Q: A lysine on one of the target's helices reaches toward glutamates from both antibody chains. The target is NGG1p interacting factor NIF3 from Candidatus Gottesmanbacteria, possibly a single domain of it.

Target sequence: MYKFFVFCPRDEKIVEQIIHTASQAGAGTVGKYTHCAFITEGHGTWYPLPGAEPTIGKVRELSKEEEVRIEMECPKEKMQKVFEAVRKVHPYDKISIDAFSIERFE

Starting antibody Fv: VH: QVQLQQSGPELVKPGASVKISCKASGYTSDFDIDNWVKQRPGQGLEWIGRINLLYGKTNYSEKFKGKATLTADKSSSTAYMHLSSLTSVDSAVYFCAREVYDPDLDENYEYWGQGTSVTVSS VL: DILLTQSPAILSVSPGERVSLSCRASQSVGTSLHWYQQRTNGSPRPLIKYADELVSGIPSRFSGSGSGTDFTLNINSVESEDIADYFCQQEPGNASTFGAGTKLELK

Predicted starting complex, target first:
Amino acid sequence: MYKFFVFCPRDEKIVEQIIHTASQAGAGTVGKYTHCAFITEGHGTWYPLPGAEPTIGKVRELSKEEEVRIEMECPKEKMQKVFEAVRKVHPYDKISIDAFSIERFE
Amino acid sequence: QVQLQQSGPELVKPGASVKISCKASGYTSDFDIDNWVKQRPGQGLEWIGRINLLYGKTNYSEKFKGKATLTADKSSSTAYMHLSSLTSVDSAVYFCAREVYDPDLDENYEYWGQGTSVTVSS
Amino acid sequence: DILLTQSPAILSVSPGERVSLSCRASQSVGTSLHWYQQRTNGSPRPLIKYADELVSGIPSRFSGSGSGTDFTLNINSVESEDIADYFCQQEPGNASTFGAGTKLELK
């Protein structure tokens, strides 16, 4: 099992779409429940260097944006499909997802 | 069942522009993704681009940047493709294809429109 | 752009034969590879999504396999209604491409 995070703008519909597409790709199934996610509200920061093409913000200016961190889990063999599904609907053109190996206790 | 209806055939002169529509009927959702595909007579399929109907994000094939512009009207479940500066190589059938979520089945389905013929003639 | 090479370009078969259509990608696409059928004067019809997931309503004689760069569409026992062009499509990332297609025809 992997646990992973997706960051996105704080927009309820965008969050719902990301959870949905990740679930359709195999994430967020816990027993007989689907679309399982934990959502943390916060903000992100970034400083685009010369040559960057930021979706939000300006080169050489510190950006701050309200964001959501979506936490989900998936089988290891599904992680690549989940990433591609999320990338397809994500408002940012370039995203990455880091995944952690976890052990489940029941 | 979702059905996609595209606008009718276009016969236009070189240098003109056209706007093709693709309207969904039946069940649709806010999460639909619309794709556009070109097919010249006797040729294969070329992907033009896609648009996220939720907030209008577009992605284009490099070949079609500057040629095609995708827009959508979420309230009417209609996607549009504008083709500019038409020449003879733009004569083709253009398809829309839409990924639609069905909440009753908890599944996504892909539907294709009937195609729109564009003919550029002098 | 990722180049998809389909082979053979044309395949002549008899009803009841098993056929395999090949699609090779110029770089890895993981499992983000889809198959379509297009009959003469028709719209493309999705057959297989994500390399091996049969689309609802498609006959079970169709199947797909592969990952990375090498993909195969199989038709277990060809029927006359299967005479069509077959295309593969890849879509990892922000762009997509189609292969040039394989024409399936009867002997």

How does that lysine fit into the site?

A: All structures and binding outcomes here come from computation, not measurement. The lysine is target Lys88, paired with heavy-chain Glu99 and light-chain Glu91, numbering sequentially along each chain. The site covers its helix, the following loop and another helical stretch from Lys13 to Gln24. Each candidate is compared with the baseline, the best design so far.

Q: What does valine in place of light-chain Pro92, in CDR-L3, do?

A: Predicted binding is stronger, and this becomes the baseline. Proline grazes target Glu84 and Arg87, while valine only brushes Glu84. The contacts don't explain the gain, though removing proline's ring may let the loop settle differently.

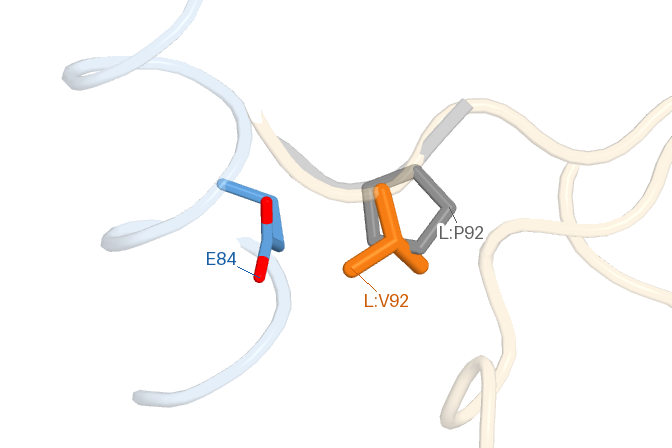
Valine in place of light-chain Pro92 near target Glu84, with the old side chain gray, the new one orange and target residues blue. These views use one predicted model apiece and draw its polar contacts as dashes; only those that persist from model to model count as bonds in the text.

Q: And glutamine in place of heavy-chain Arg50 and phenylalanine in place of Tyr55, both in CDR-H2, with valine in place of Glu99 in CDR-H3?

A: The candidate comes out far behind in the prediction, with no reliable pose. In the baseline, Arg50 and Glu99 meet target Lys88, while Tyr55 rests on target Ile14 and Pro91 and hydrogen-bonds to the Val89 backbone. Phenylalanine cannot make that bond, nor valine a salt bridge, so either loss could matter.

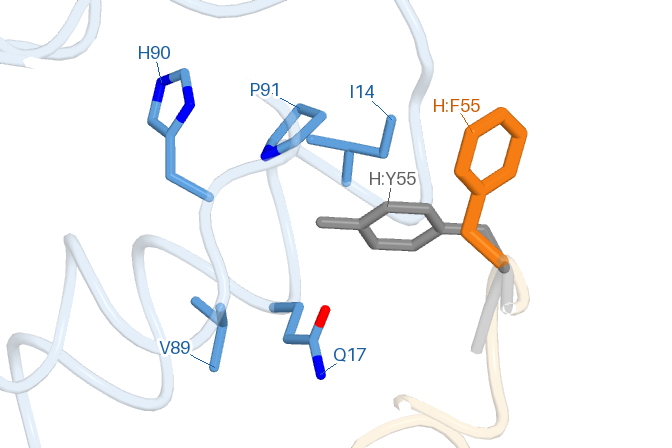
Phenylalanine in place of heavy-chain Tyr55, overlaid on the baseline pose near target Ile14, Val89 and Pro91.

Q: What about heavy-chain glutamate in place of Asp30 in CDR-H1, leucine in place of Tyr55 and tryptophan in place of Glu99?

A: Predicted affinity decreases sharply. Glu30 preserves the salt bridge to target Lys13, but Leu55 keeps only the packing on target Ile14, and Trp99 finds no stable partner. Losing the bonds to target Val89 and Lys88 is a plausible cause.

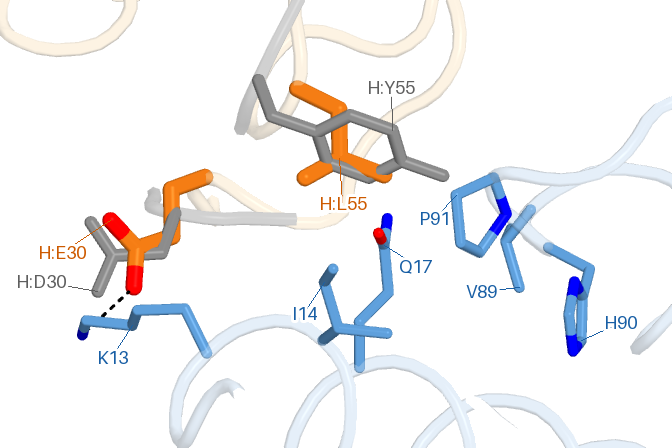
Leucine in place of heavy-chain Tyr55 and glutamate in place of Asp30, near target Lys13, Ile14 and Val89.

Q: How does arginine in place of heavy-chain Phe31, in CDR-H1, fare?

A: Predicted binding is weaker. Phenylalanine lies against target Glu16, Gln17 and His20. Arginine forms a salt bridge with Glu16 and a backbone hydrogen bond to Gln17 but leaves His20. An exposed charge pair apparently cannot repay the ring's broad packing.

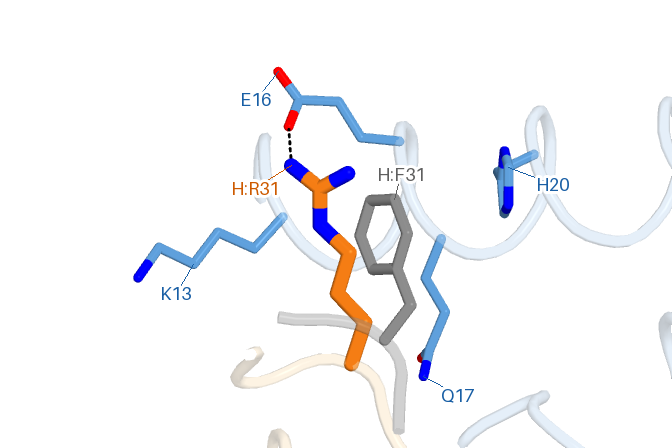
Arginine in place of heavy-chain Phe31, beside target Glu16, Gln17 and His20.

Q: Take heavy-chain glutamate in place of Asp30 and isoleucine in place of Leu54 in CDR-H2, plus aspartate in place of light-chain Tyr50 in CDR-L2.

A: This falls far behind in the prediction. Ile54 still packs on target Lys13 and Gln17, and Asp50 adds a salt bridge to its packing on target Lys81. However, Glu30 trades its pairing with Lys13 for possible repulsion from target Glu16. Heavy-chain Asn52 also loses its bond to Gln17, and Tyr55 leaves target Pro91, suggesting a disturbed fit.

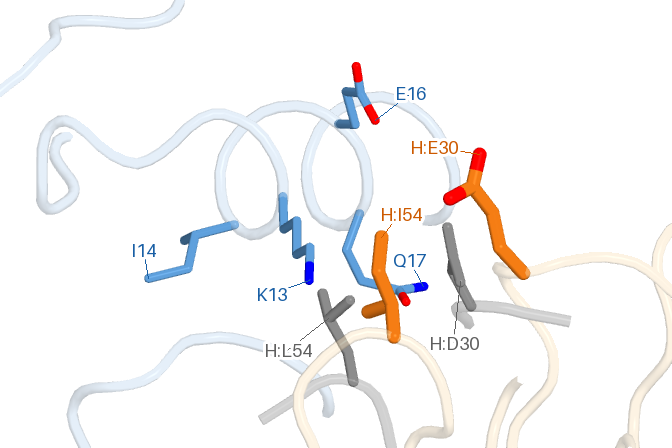
Isoleucine in place of heavy-chain Leu54 and glutamate in place of Asp30, near target Lys13, Glu16 and Gln17.

Q: What of heavy-chain tyrosine in place of Asp30 and tryptophan in place of Tyr55, with isoleucine in place of light-chain Glu53 in CDR-L2?

A: Predicted binding is much weaker, and the pose is uncertain. The replacements remove the acids that pair with target Lys13 and Lys81, and tryptophan may crowd the space by target Ile14 and Pro91. Their effects cannot be separated.

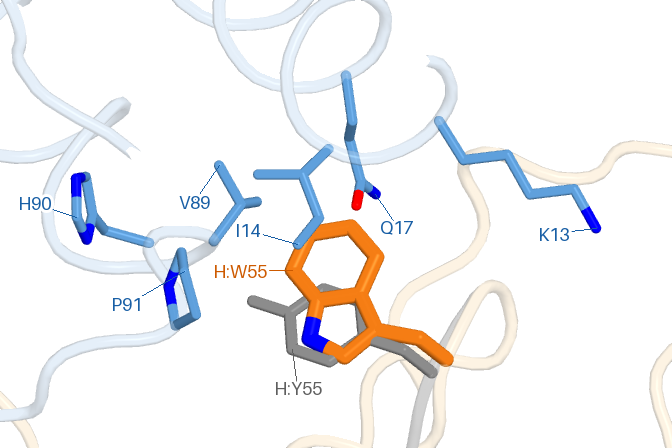
Tryptophan in place of heavy-chain Tyr55, near target Ile14, Val89 and Pro91.

Q: And heavy-chain methionine in place of Phe31, arginine in place of Lys57 in CDR-H2 and phenylalanine in place of Asn108 in CDR-H3?

A: Predicted affinity drops steeply, with no dependable pose. Baseline Lys57 bonds to the target's His90 backbone and pairs with Asp93, while Asn108 only skims target His20 and Gln24. Arginine retains the charge but changes the shape, and Phe31's ring is gone too, so the cause remains open.

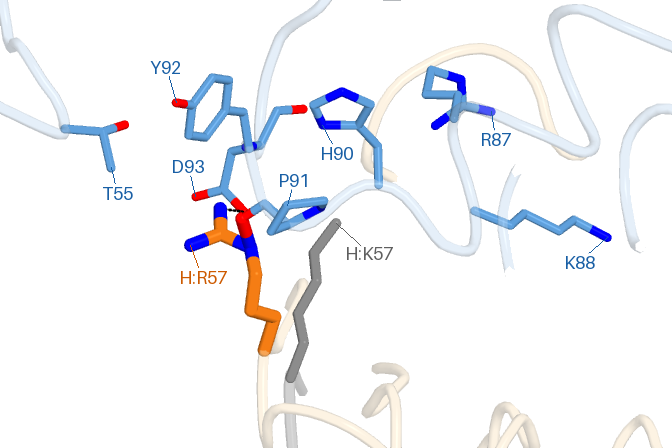
Arginine in place of heavy-chain Lys57, near target His90, Pro91 and Asp93.

Q: What happens with leucine in place of heavy-chain Asn108 alone?

A: Predicted binding is about the same, so the baseline stays. Leucine turns a glancing touch into packing on target Gln24, but a greasy contact with this polar residue seems worth little.

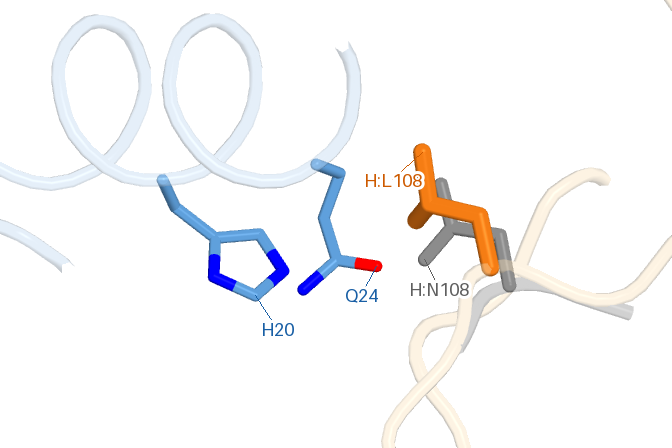
Leucine in place of heavy-chain Asn108, near target His20 and Gln24.

Q: And histidine in place of heavy-chain Asp106, in CDR-H3?

A: The candidate comes out roughly level in the prediction and is not kept. Histidine retains the backbone hydrogen bond to target Gln24 but exchanges the side-chain bond for packing on target His35. Heavy-chain Tyr101 slips off Gln24 while Tyr55 gains a bond to the target's His90 backbone, so the changes may cancel.

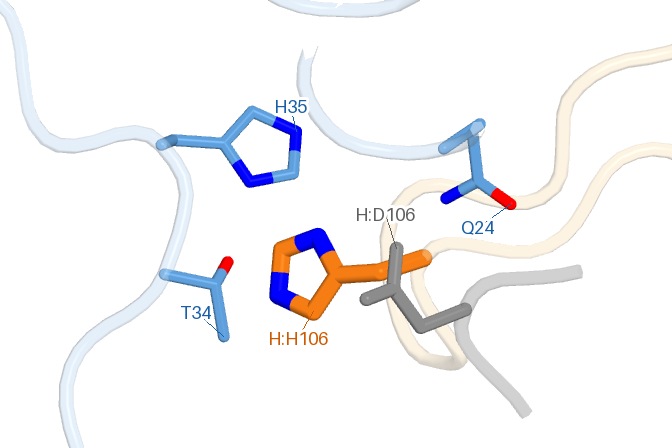
Histidine in place of heavy-chain Asp106, near target Gln24 and His35.

Q: How about histidine in place of heavy-chain Tyr55?

A: Predicted affinity increases, making this the baseline. Like tyrosine, histidine packs on target Ile14 and Pro91 and bonds to the Val89 backbone. Heavy-chain Lys57 swaps its salt bridge with target Asp93 for a bond to the Arg87 backbone, and heavy-chain Arg50 approaches the like charge of target Lys88. These shifts don't clearly explain the gain, but the smaller polar ring may fit more comfortably.

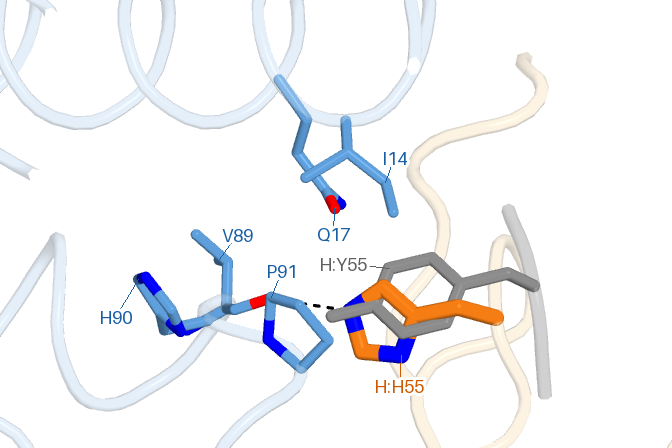
Histidine in place of heavy-chain Tyr55, near target Ile14, Val89 and Pro91.

Q: What does glycine in place of heavy-chain Tyr101, in CDR-H3, do?

A: Predicted affinity hardly moves, and tyrosine stays. Packing on target His20 dwindles to a touch, and heavy-chain Asp106 loses its backbone bond to target Gln24. The ring appears to contribute little.

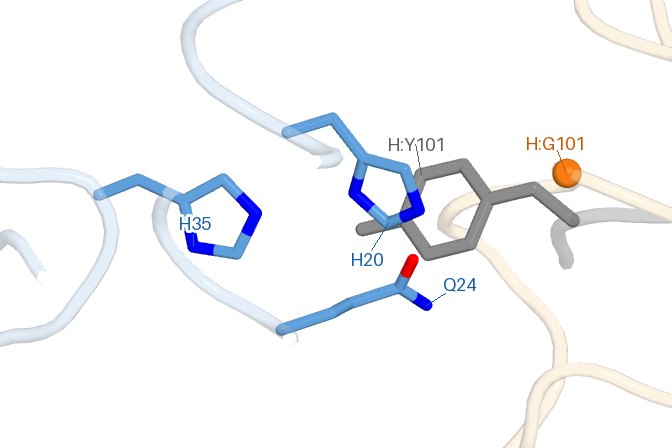
Glycine in place of heavy-chain Tyr101, near target His20 and Gln24.

Q: Consider heavy-chain phenylalanine in place of Ile33 in CDR-H1, tryptophan in place of Lys57 and valine in place of Glu99.

A: Predicted binding is far weaker, and no convincing pose emerges. In the baseline, Ile33 packs on target Lys88, Glu99 balances that lysine's charge, and Lys57 bonds to the target backbone at Arg87 and His90. Adding bulk while removing the countercharge probably suits this region poorly.

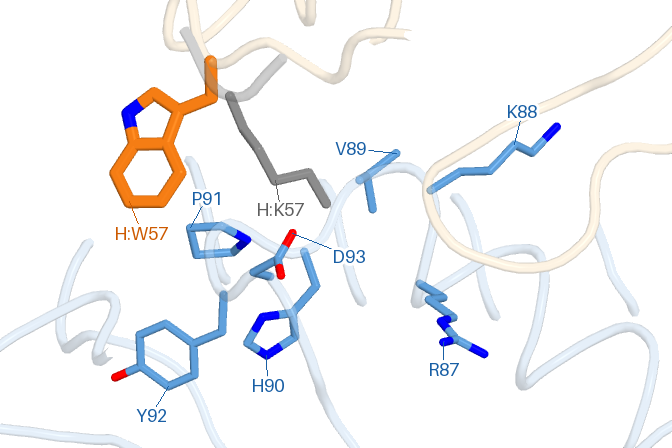
Tryptophan in place of heavy-chain Lys57, near target Arg87, His90 and Pro91.

Q: And heavy-chain lysine in place of Thr58 in CDR-H2 and proline in place of Asp106, with aspartate in place of light-chain Glu91 in CDR-L3?

A: It comes out behind in the prediction. Lys58 loses threonine's faint contact with target Asp93, and Pro106 loses the backbone bond to target Gln24. The shorter Asp91 still pairs with target Lys88 but no longer packs against it. Any of these could contribute.

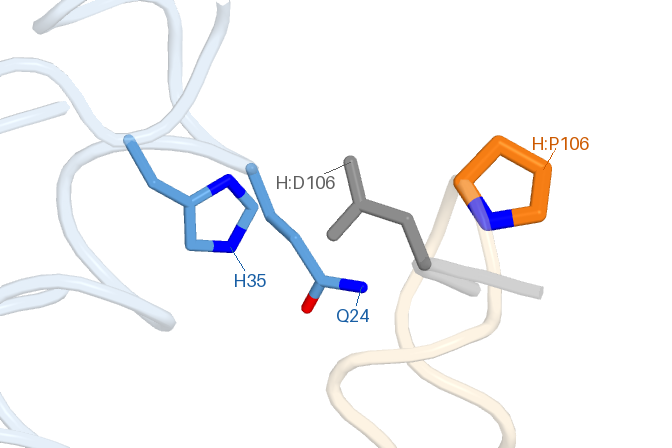
Proline in place of heavy-chain Asp106, near target Gln24 and His35.

Q: What about light-chain valine in place of Thr31 and isoleucine in place of Ser32, both in CDR-L1, with tyrosine in place of Asn94 in CDR-L3?

A: This comes out ahead in the prediction and becomes the baseline. Val31 now brushes target Gln80. Ile32 packs on target Gln80, Lys81 and Glu84, where serine merely grazes Glu84. Tyr94 exchanges a bond to the target's Asp93 backbone for one to Ile95 and lies against Arg87 and Lys94. Heavy-chain Lys57 loses some contacts, while Arg50's like-charge approach to target Lys88 disappears. Covering the carbon-rich stems of long polar side chains may help, though no replacement earns credit alone.

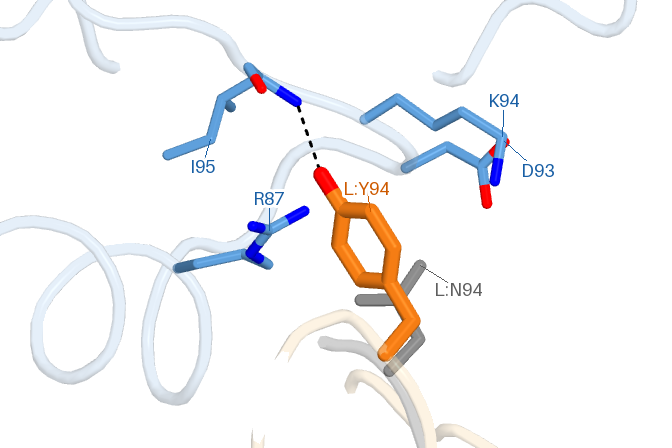
Tyrosine in place of light-chain Asn94, near target Arg87, Lys94 and Ile95.

Q: And valine in place of heavy-chain Glu107 in CDR-H3, with light-chain methionine in place of Glu91 and glutamine in place of Gly93 in CDR-L3?

A: Predicted affinity decreases. Val107 just skims target Gln24, as glutamate does. Met91 forfeits the salt bridge to target Lys88, and Gln93 loses glycine's backbone bond to target Glu84. The light-chain losses are the likelier cause.

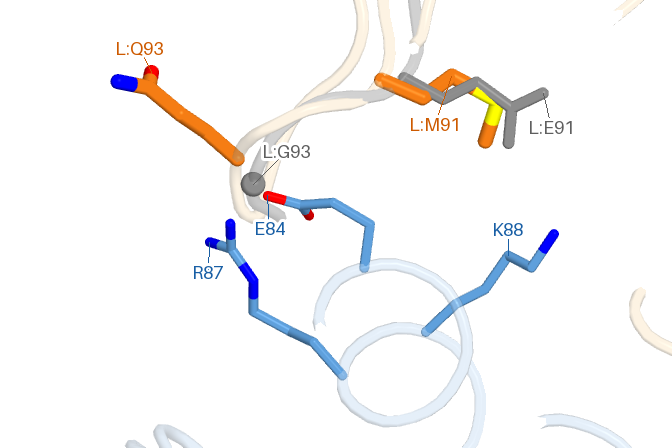
Glutamine in place of light-chain Gly93 and methionine in place of Glu91, near target Glu84, Arg87 and Lys88.

Q: How does methionine in place of heavy-chain Tyr101 fare?

A: Predicted binding is essentially unchanged, and the baseline stands. Methionine packs on target Val89 instead of His20 and Gln24, while heavy-chain Phe31 picks up target Lys13. As with glycine, the position seems tolerant.

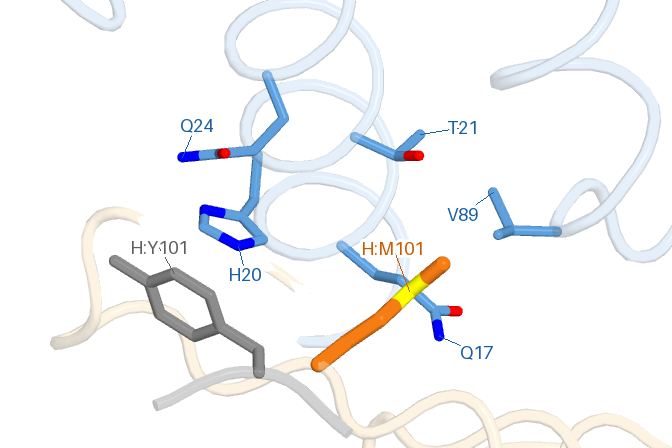
Methionine in place of heavy-chain Tyr101, near target His20, Gln24 and Val89.

Q: What about aspartate in place of heavy-chain Leu54?

A: Predicted affinity decreases greatly. Leucine nestles against target Lys13, Ile14 and Gln17, whereas aspartate scarcely reaches Gln17. Heavy-chain Phe31 and Asn52 lose hydrogen bonds, and His55 leaves Ile14. Despite the nearby lysine, this spot seems to need nonpolar bulk.

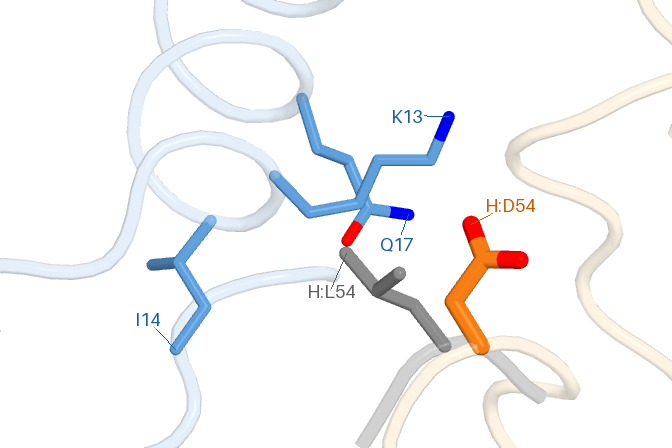
Aspartate in place of heavy-chain Leu54, near target Lys13, Ile14 and Gln17.

Q: And tyrosine in place of heavy-chain Asp106?

A: The prediction is about even, so aspartate stays. Tyrosine bonds to target Gln24 through its backbone instead of its side chain and packs on target His35, while heavy-chain Asn108 gains a bond to target His20. As with histidine, the added packing brings no evident benefit.

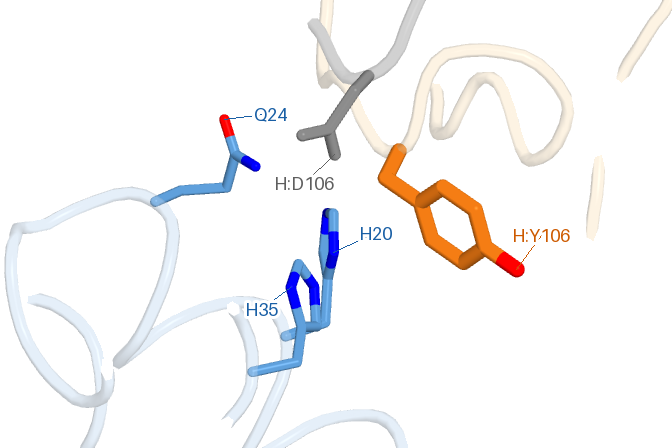
Tyrosine in place of heavy-chain Asp106, near target His20, Gln24 and His35.

Q: Which design is best overall?

A: The one carrying heavy-chain His55 and light-chain Val31, Ile32, Val92 and Tyr94. Its predicted binding is far stronger than the starting design's, and its modelled interface is confident.

Final sequences: VH: QVQLQQSGPELVKPGASVKISCKASGYTSDFDIDNWVKQRPGQGLEWIGRINLLHGKTNYSEKFKGKATLTADKSSSTAYMHLSSLTSVDSAVYFCAREVYDPDLDENYEYWGQGTSVTVSS VL: DILLTQSPAILSVSPGERVSLSCRASQSVGVILHWYQQRTNGSPRPLIKYADELVSGIPSRFSGSGSGTDFTLNINSVESEDIADYFCQQEVGYASTFGAGTKLELK

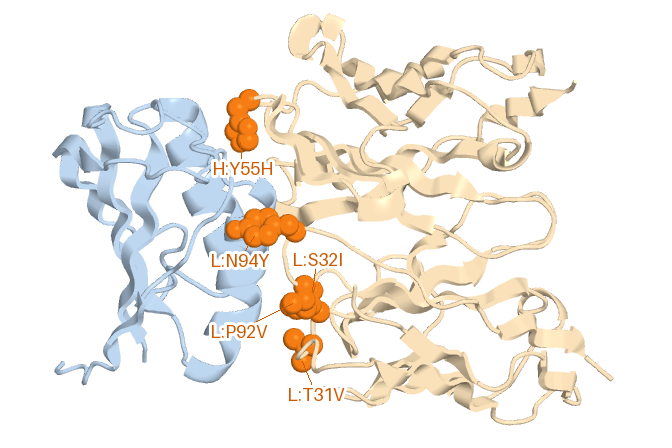
The whole final complex, with the target pale blue, the binder pale orange and side chains that differ from the start as orange spheres.

Q: What does this target want from a binder?

A: On the heavy chain, the predictions favor nonpolar packing from Phe31 and Leu54 along target Lys13 to His20. They also favor a compact, hydrogen-bonding ring at position 55, between target Ile14 and Pro91.

Around target Lys88, they favor keeping heavy-chain Glu99 and light-chain Glu91, although these are only replaced alongside other residues. The same caveat applies to heavy-chain Asp30 and light-chain Glu53, which pair with target Lys13 and Lys81.

On the light chain, they favor valine over proline at 92 and, as a group, Val31, Ile32 and Tyr94 against the target's Gln80 to Ile95 region. Heavy-chain positions 101, 106 and 108 tolerate the single replacements tried, without predicted gain. What to avoid, on these predictions, is trading the packing at heavy-chain 31 or 54 for a charge, or stripping the acids from around target Lys88.